Student: The target is a prolyl 4-hydroxylase alpha subunit Fe(2+) 2OG dioxygenase domain-containing protein from a Rhodospirillaceae bacterium: MDIDANTHHYAVFPTVIQTTVHPEAERLNAPMLAELERLARIIPNSLSPRATAHHYTTMWNYNDLQDRPIFEEFTGFIKNELSSFAEEQSITVPESGIIIKEMWFNIYNKSECKDIHHHPNSLFTGVYFVKAPDGSAPLVIKSEIIDNMIAVLVTEDNEYNSRGKVIEAEPGKLVLFNSNVMHSTWPQSIEDTRVTICFTAVM

The starting binder is a nanobody: DVQLVESGGGVVQPGGSLRLSCVASGYISRLYNAGWYRQAPGKEREKVAHIRFNGYTLYADSAKGRFTISRDESKNTVYLQMNSLRPEDTAAYYCRAVWVRTYEYYWGQGTLVTVSS

Structure prediction before any mutation:
Amino acid sequence: MDIDANTHHYAVFPTVIQTTVHPEAERLNAPMLAELERLARIIPNSLSPRATAHHYTTMWNYNDLQDRPIFEEFTGFIKNELSSFAEEQSITVPESGIIIKEMWFNIYNKSECKDIHHHPNSLFTGVYFVKAPDGSAPLVIKSEIIDNMIAVLVTEDNEYNSRGKVIEAEPGKLVLFNSNVMHSTWPQSIEDTRVTICFTAVM
Amino acid sequence: DVQLVESGGGVVQPGGSLRLSCVASGYISRLYNAGWYRQAPGKEREKVAHIRFNGYTLYADSAKGRFTISRDESKNTVYLQMNSLRPEDTAAYYCRAVWVRTYEYYWGQGTLVTVSS
Repeated sequence: MDIDANTHHYAVFPTVIQTTVHPEAERLNAPMLAELERLARIIPNSLSPRATAHHYTTMWNYNDLQDRPIFEEFTGFIKNELSSFAEEQSITVPESGIIIKEMWFNIYNKSECKDIHHHPNSLFTGVYFVKAPDGSAPLVIKSEIIDNMIAVLVTEDNEYNSRGKVIEAEPGKLVLFNSNVMHSTWPQSIEDTRVTICFTAVM
Repeated sequence: DVQLVESGGGVVQPGGSLRLSCVASGYISRLYNAGWYRQAPGKEREKVAHIRFNGYTLYADSAKGRFTISRDESKNTVYLQMNSLRPEDTAAYYCRAVWVRTYEYYWGQGTLVTVSS
């Protein structure tokens, strides 16, 4: 934003977050949710029992969902959105396209959450809410900027002083961001579960 | 197989208007996203306008305020209304679209727009 002819302000290094709600979410999600619930009954939780923030995840033991036929439509959807996400940042998508590196799922019961983290060795990260009943806890994006050692008062909240972004859970919502973006989920606040598919991508 | 056929190109004087149409056939599901691209001789193809499944539109800076993308789902057609045309708008214009379920990109063969006196 320019102040006058001699003074200019530049906002640099934006963190880009895309949200997209699938237009046929109920149709897409139903068979996937049934399959995820089936898998959860037979695949042990890959999370360490010593983890301080507990939830069910297949991140470490069953992370190739993109290779299963039942997830073929979903994989096409997220590859399309990842390509658009890259194009909107003026990133060249190679002829070989977007490659899903890992795809896994999580189930959060009441009070369960995932601590702040990011995903090394990938370019893009996505979170998709397969199931998110009303009142489900959100995905939280954290600022990459180290918190100030001196707290300041602001006259209004805006993009210049934000420390994060709360993205409300909604069935069929896809959230895309660059893999270096720190994120977490708040503890599930209702008795019903939140179910997500997560993935990382490269080019 | 899905096919996209563009029409509406032609020769027009500066300041004139044209409406491009892109008619799809052979599709098996509803339209997800569509866009118009253009390529002038000696230049790289560039996005001009994009419309998403929910009607949200995006425009290149060069097109804002002059061009309008729209769609008619009942006719499976995507339009680009081009007003206040300039010589630098001269290019081959291509439609690109993708459908729900497969999410594959399809391109039209292009229609030529020439803006000259």

Where do they meet?

Tutor: Numbering each chain sequentially, the target's site comprises strand residues T20 and V21, loop residues H22, P23 and E24, and helical residues R27, E73, G76, F77, N80, E81, S84, E87 and E88. It is an acidic surface with some nonpolar patches. All structures and outcomes here are computed, with nothing measured in a lab.

Student: Take the binder mutant Y32→N/R101→N/Y103→L. What do the original residues touch?

Tutor: In CDR1, Y32 lies against the target's P23, F77, N80 and E81, hydrogen bonding to E81. In CDR3, R101 rests on E73 and the like-charged R27, while Y103 hydrogen bonds to H22 and covers G76, F77 and N80. The modelled interface deteriorates sharply, leaving no reliable pose. Losing two aromatic rings may be responsible, but the three mutations cannot be separated.

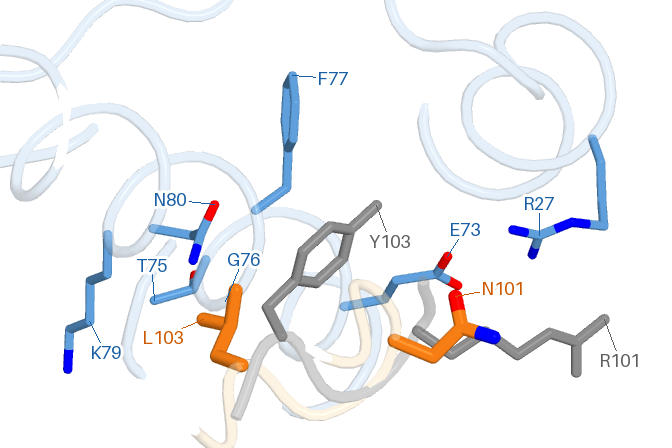
Y103→L and R101→N overlaid on the starting pose near R27, E73, F77 and N80, with old side chains gray, new ones orange and target residues blue. Dashes in these pictures mark polar contacts in a single prediction; the text follows the consensus of the predictions, so the two can differ.

Student: What about V98→H/V100→D in CDR3?

Tutor: V98 grazes the target's N80, and V100 lightly brushes H22, P23, E24, R27 and E73. The pair is predicted to be strongly deleterious, with no dependable placement. Aspartate could be repelled by E24 and E73, or the valines may help shape the loop.

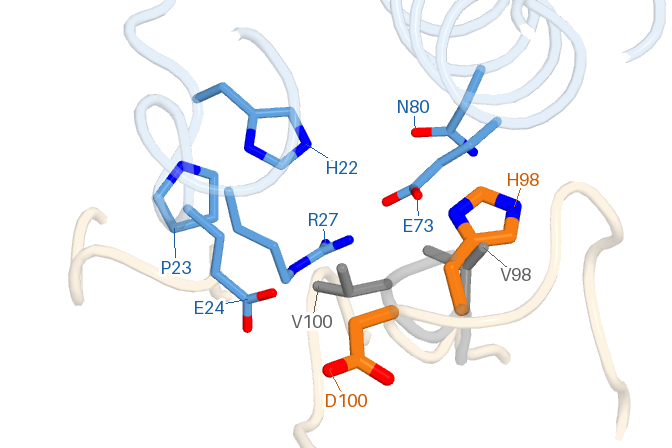
V100→D and V98→H overlaid on the starting pose near the target's H22, E24, E73 and N80.

Student: And L58→H/E104→R/Y105→D?

Tutor: L58 in CDR2 just reaches the target's E88. In CDR3, E104 has no stable contact and Y105 hydrogen bonds to N80. The modelled interface improves, making this the working design. None of the new residues touches the target steadily, though the binder's Y103 now leans on E73. The contacts do not clearly explain the gain, but Y105's hydrogen bond appears dispensable.

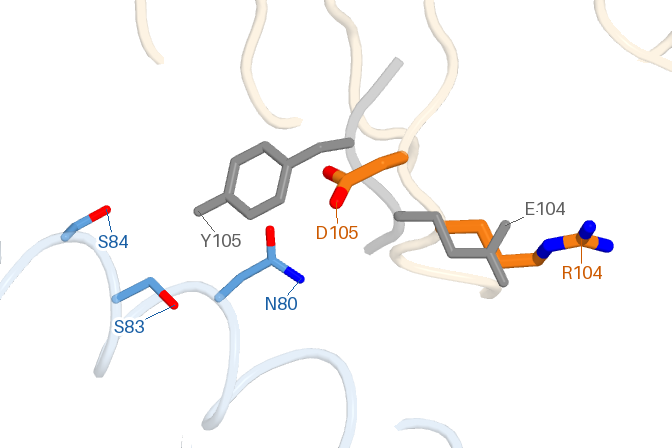
Y105→D and E104→R with the target's N80, S83 and S84.

Student: How does Y32→R/F53→E fare?

Tutor: Y32 sits among the target's P23, F77, N80 and E81, and F53 in CDR2 covers T20 and P23. The prediction is strongly deleterious, and the binder finds no convincing position. Both rings flank P23, so charged replacements probably suit that nonpolar surface poorly.

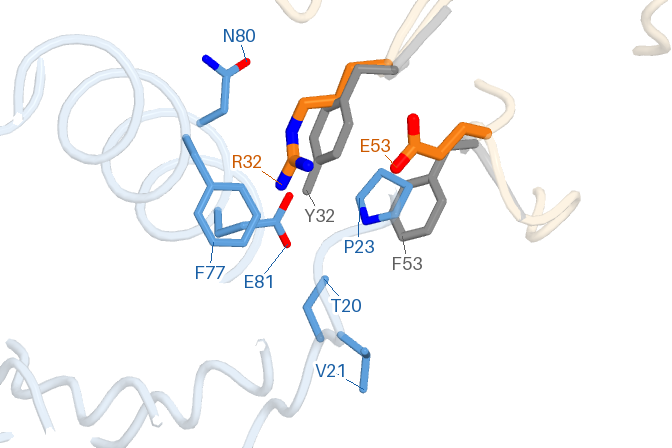
Y32→R and F53→E overlaid on the working design's pose near the target's T20, P23, F77 and E81.

Student: What happens with R52→W/Y103→W?

Tutor: R52 in CDR2 forms a salt bridge with the target's E81. Y103 hydrogen bonds to H22 and rests on E73, G76 and F77. The modelled interface deteriorates badly, and the pose becomes uncertain. Tryptophan cannot replace the salt bridge and may be too bulky at 103; either could matter.

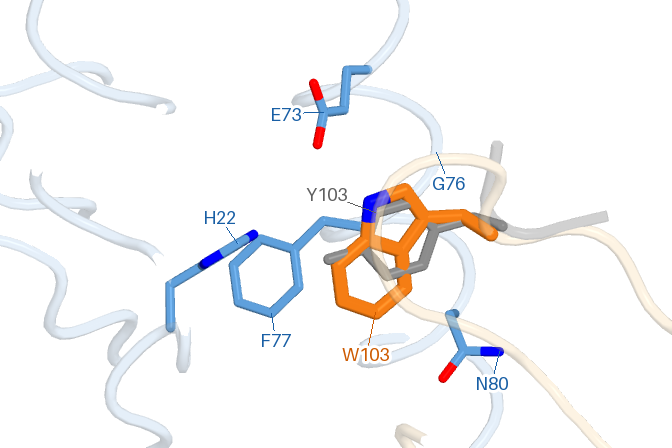
Y103→W with the target's H22, E73, G76 and F77.

Student: And V98→I/Y103→E?

Tutor: V98 is at the edge of the target's N80, and Y103 spans H22, E73, G76 and F77. This is predicted to be highly deleterious, with no trustworthy pose. I suspect the glutamate, which removes a ring and brings negative charge near E73, although isoleucine may contribute.

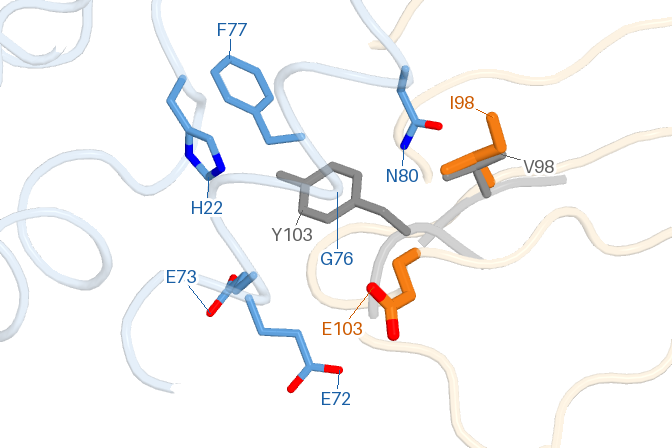
Y103→E and V98→I with the target's H22, E73, F77 and N80.

Student: What does N33→E/H58→K do?

Tutor: Neither N33 in CDR1 nor H58 has a lasting target contact. The pair is predicted to be beneficial and joins the working design. K58 forms a salt bridge with the target's E88, a plausible source of the gain. E33 lands near the like-charged E81, so its contribution is unclear.

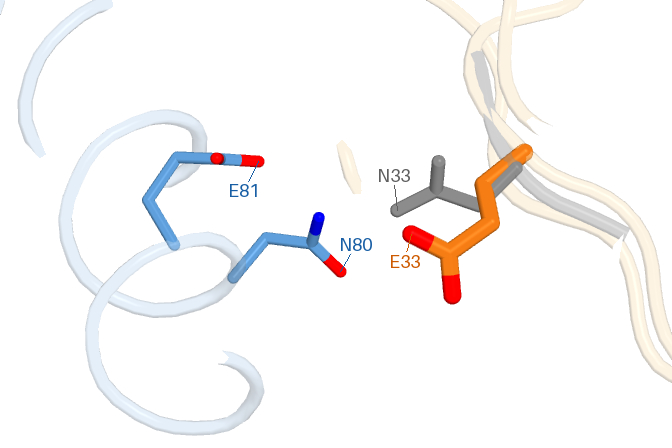
N33→E with the target's N80 and E81.

Student: Consider Y32→K/K58→S/R101→F.

Tutor: Y32 occupies its patch by the target's P23, F77 and E81, and K58 pairs with E88. R101 lies along R27 and E73, with a backbone hydrogen bond to E73. The modelled interface deteriorates severely, and no clear pose emerges. A ring and a salt bridge disappear together, probably outweighing any relief of repulsion from R27.

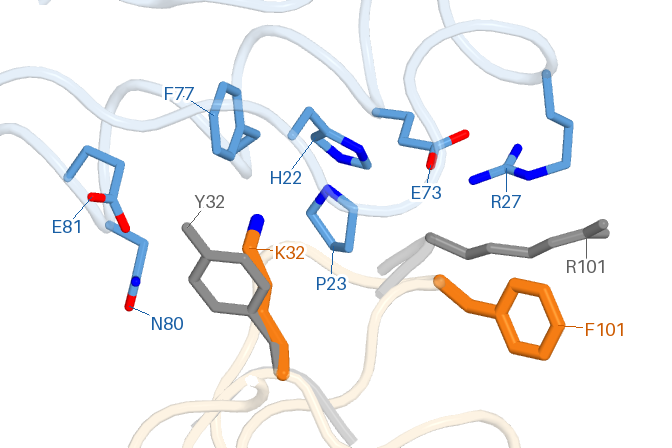
R101→F and Y32→K overlaid on the working design's pose near the target's P23, R27, E73 and E81.

Student: What about N54→D/W99→Y?

Tutor: N54 in CDR2 and W99 in CDR3 make no consistent target contact. The modelled interface improves, so both mutations are carried forward. The new residues make no steady contact either. Elsewhere, the binder's R30 gains a hydrogen bond to the backbone of the target's P23, and Y103 loses its packing on E73. The effect may be indirect, through loop shape.

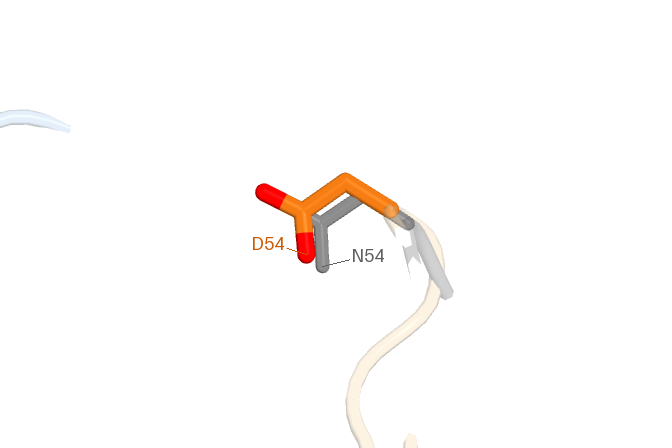
N54→D, with no target residue close enough to be drawn.

Student: And R52→N/V98→S?

Tutor: R52 pairs with the target's E81, while V98 skims N80. These mutations are predicted to be very deleterious, leaving the placement unresolved. Asparagine is short and neutral, so losing the salt bridge is a likely cause, though serine could also unsettle CDR3.

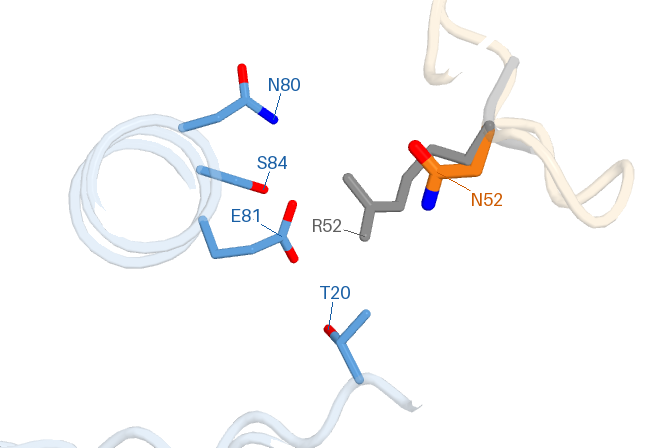
R52→N overlaid on the working design's pose near the target's N80, E81 and S84.

Student: How about R30→L/Y32→R in CDR1?

Tutor: R30 rests on the target's P23 and hydrogen bonds to its backbone. Y32 contacts P23, F77 and E81. A large deterioration of the modelled interface follows, with no reliable pose. Leucine's side chain cannot hydrogen bond, and arginine at 32, despite the nearby E81, probably substitutes poorly for a ring.

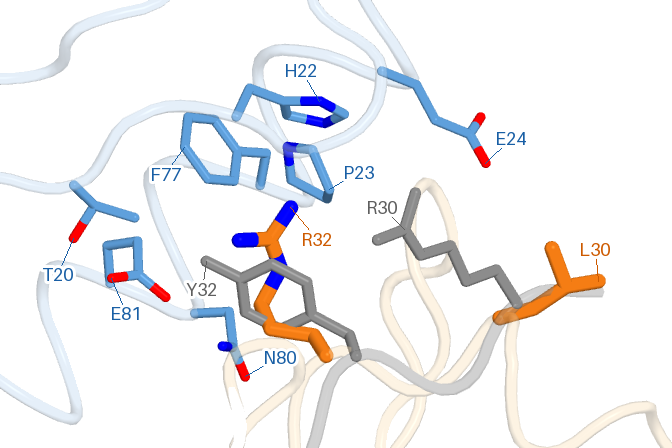
Y32→R and R30→L overlaid on the working design's pose near the target's P23, E24, F77 and E81.

Student: And R30→V/Y103→L?

Tutor: R30 holds the target's P23, while Y103 hydrogen bonds to H22 and lies over G76 and F77. The predicted effect is heavily deleterious, and the binder has no settled position. Both replacements are nonpolar, suggesting that hydrophobicity alone cannot replace the reach and hydrogen bonding of these residues.

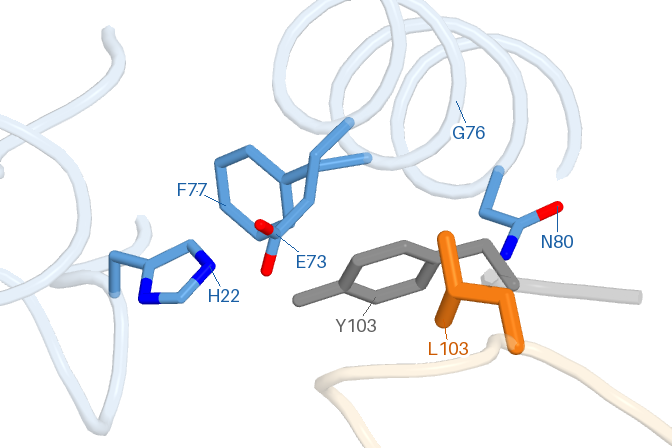
Y103→L with the target's H22, G76 and F77.

Student: What comes of Y32→H/E33→H?

Tutor: Y32 meets the target's P23 and F77 and hydrogen bonds to E81, which E33 also lies near. The modelled interface deteriorates, though the pose survives. H32 keeps F77 and the E81 hydrogen bond but loses P23, and H33 touches N80. The binder also gains hydrogen bonds from Y56 to E88 and from K58 to E87's backbone, plus Y103 packing on E73. These do not compensate, perhaps because the smaller ring at 32 no longer reaches P23.

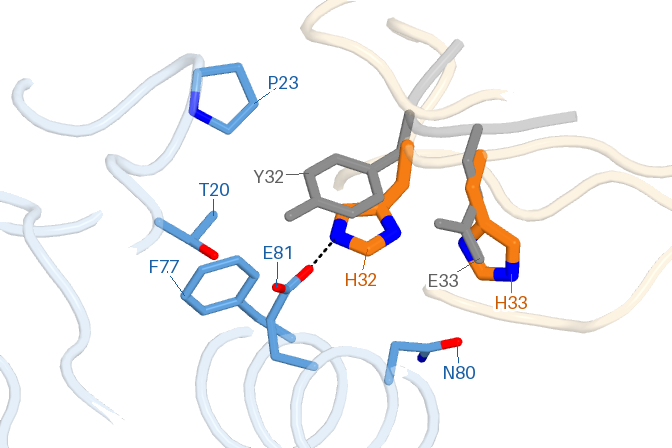
Y32→H and E33→H with the target's P23, F77, N80 and E81.

Student: And F53→A/V98→Y?

Tutor: F53 covers the target's T20 and P23, and V98 has only marginal contact with N80. The mutant is predicted to be severely deleterious, with no credible pose. Alanine would leave that patch uncovered, while tyrosine at 98 may crowd its surroundings.

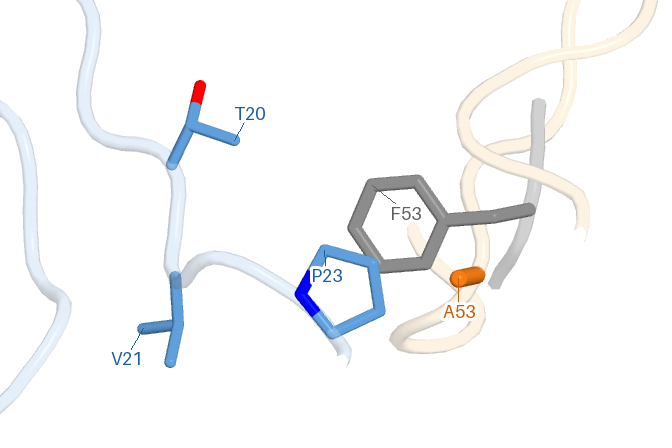
F53→A with the target's T20, V21 and P23.

Student: What about E33→S/R101→Q?

Tutor: Each original residue sits near a like charge: E33 by the target's E81, and R101 by R27, where it packs along with E73. The modelled interface deteriorates. S33 grazes N80, Q101 keeps the packing on R27 and E73, and Y103 regains E73. Both apparent repulsions are gone, so the contacts do not explain the loss. Possibly arginine suits the broadly acidic site, or E33 helps position the binder's R52.

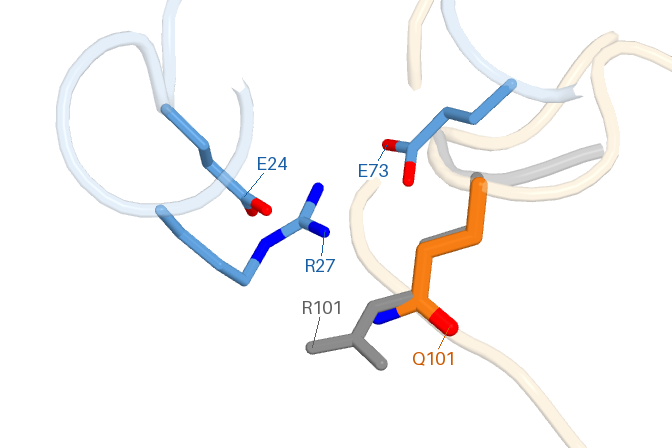
R101→Q with the target's E24, R27 and E73.

Student: Which design is best overall?

Tutor: The working design, carrying N33→E/N54→D/L58→K/W99→Y/E104→R/Y105→D. Its modelled interface is confident and greatly improved over the start, though real binding is unknown.

Its sequence is: DVQLVESGGGVVQPGGSLRLSCVASGYISRLYEAGWYRQAPGKEREKVAHIRFDGYTKYADSAKGRFTISRDESKNTVYLQMNSLRPEDTAAYYCRAVYVRTYRDYWGQGTLVTVSS

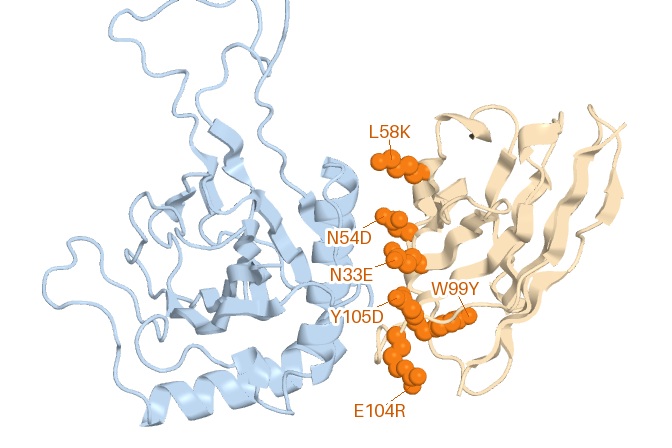
The final complex, with the target pale blue, the binder pale orange and side chains that differ from the start as orange spheres.

Student: So what does this target want from a binder?

Tutor: The predictions favor three aromatic residues: Y32 against the target's P23 and F77 with a hydrogen bond to E81, F53 over T20 and P23, and Y103 over G76 and F77 with a hydrogen bond to H22. They also favor long, positive side chains along the acidic helix, with the binder's R52 meeting E81, framework K47 meeting E87 and K58 meeting E88. R30 holds the target's P23, and R101 lies along R27 and E73.

The predicted gains come from changing positions with little or peripheral contact while that core stays intact. The predictions argue against shrinking, enlarging or charging the three rings, removing the arginines, replacing V98 or V100, or assuming that every like-charge pair needs fixing. Since every mutant combines mutations, each residue's individual role remains an inference.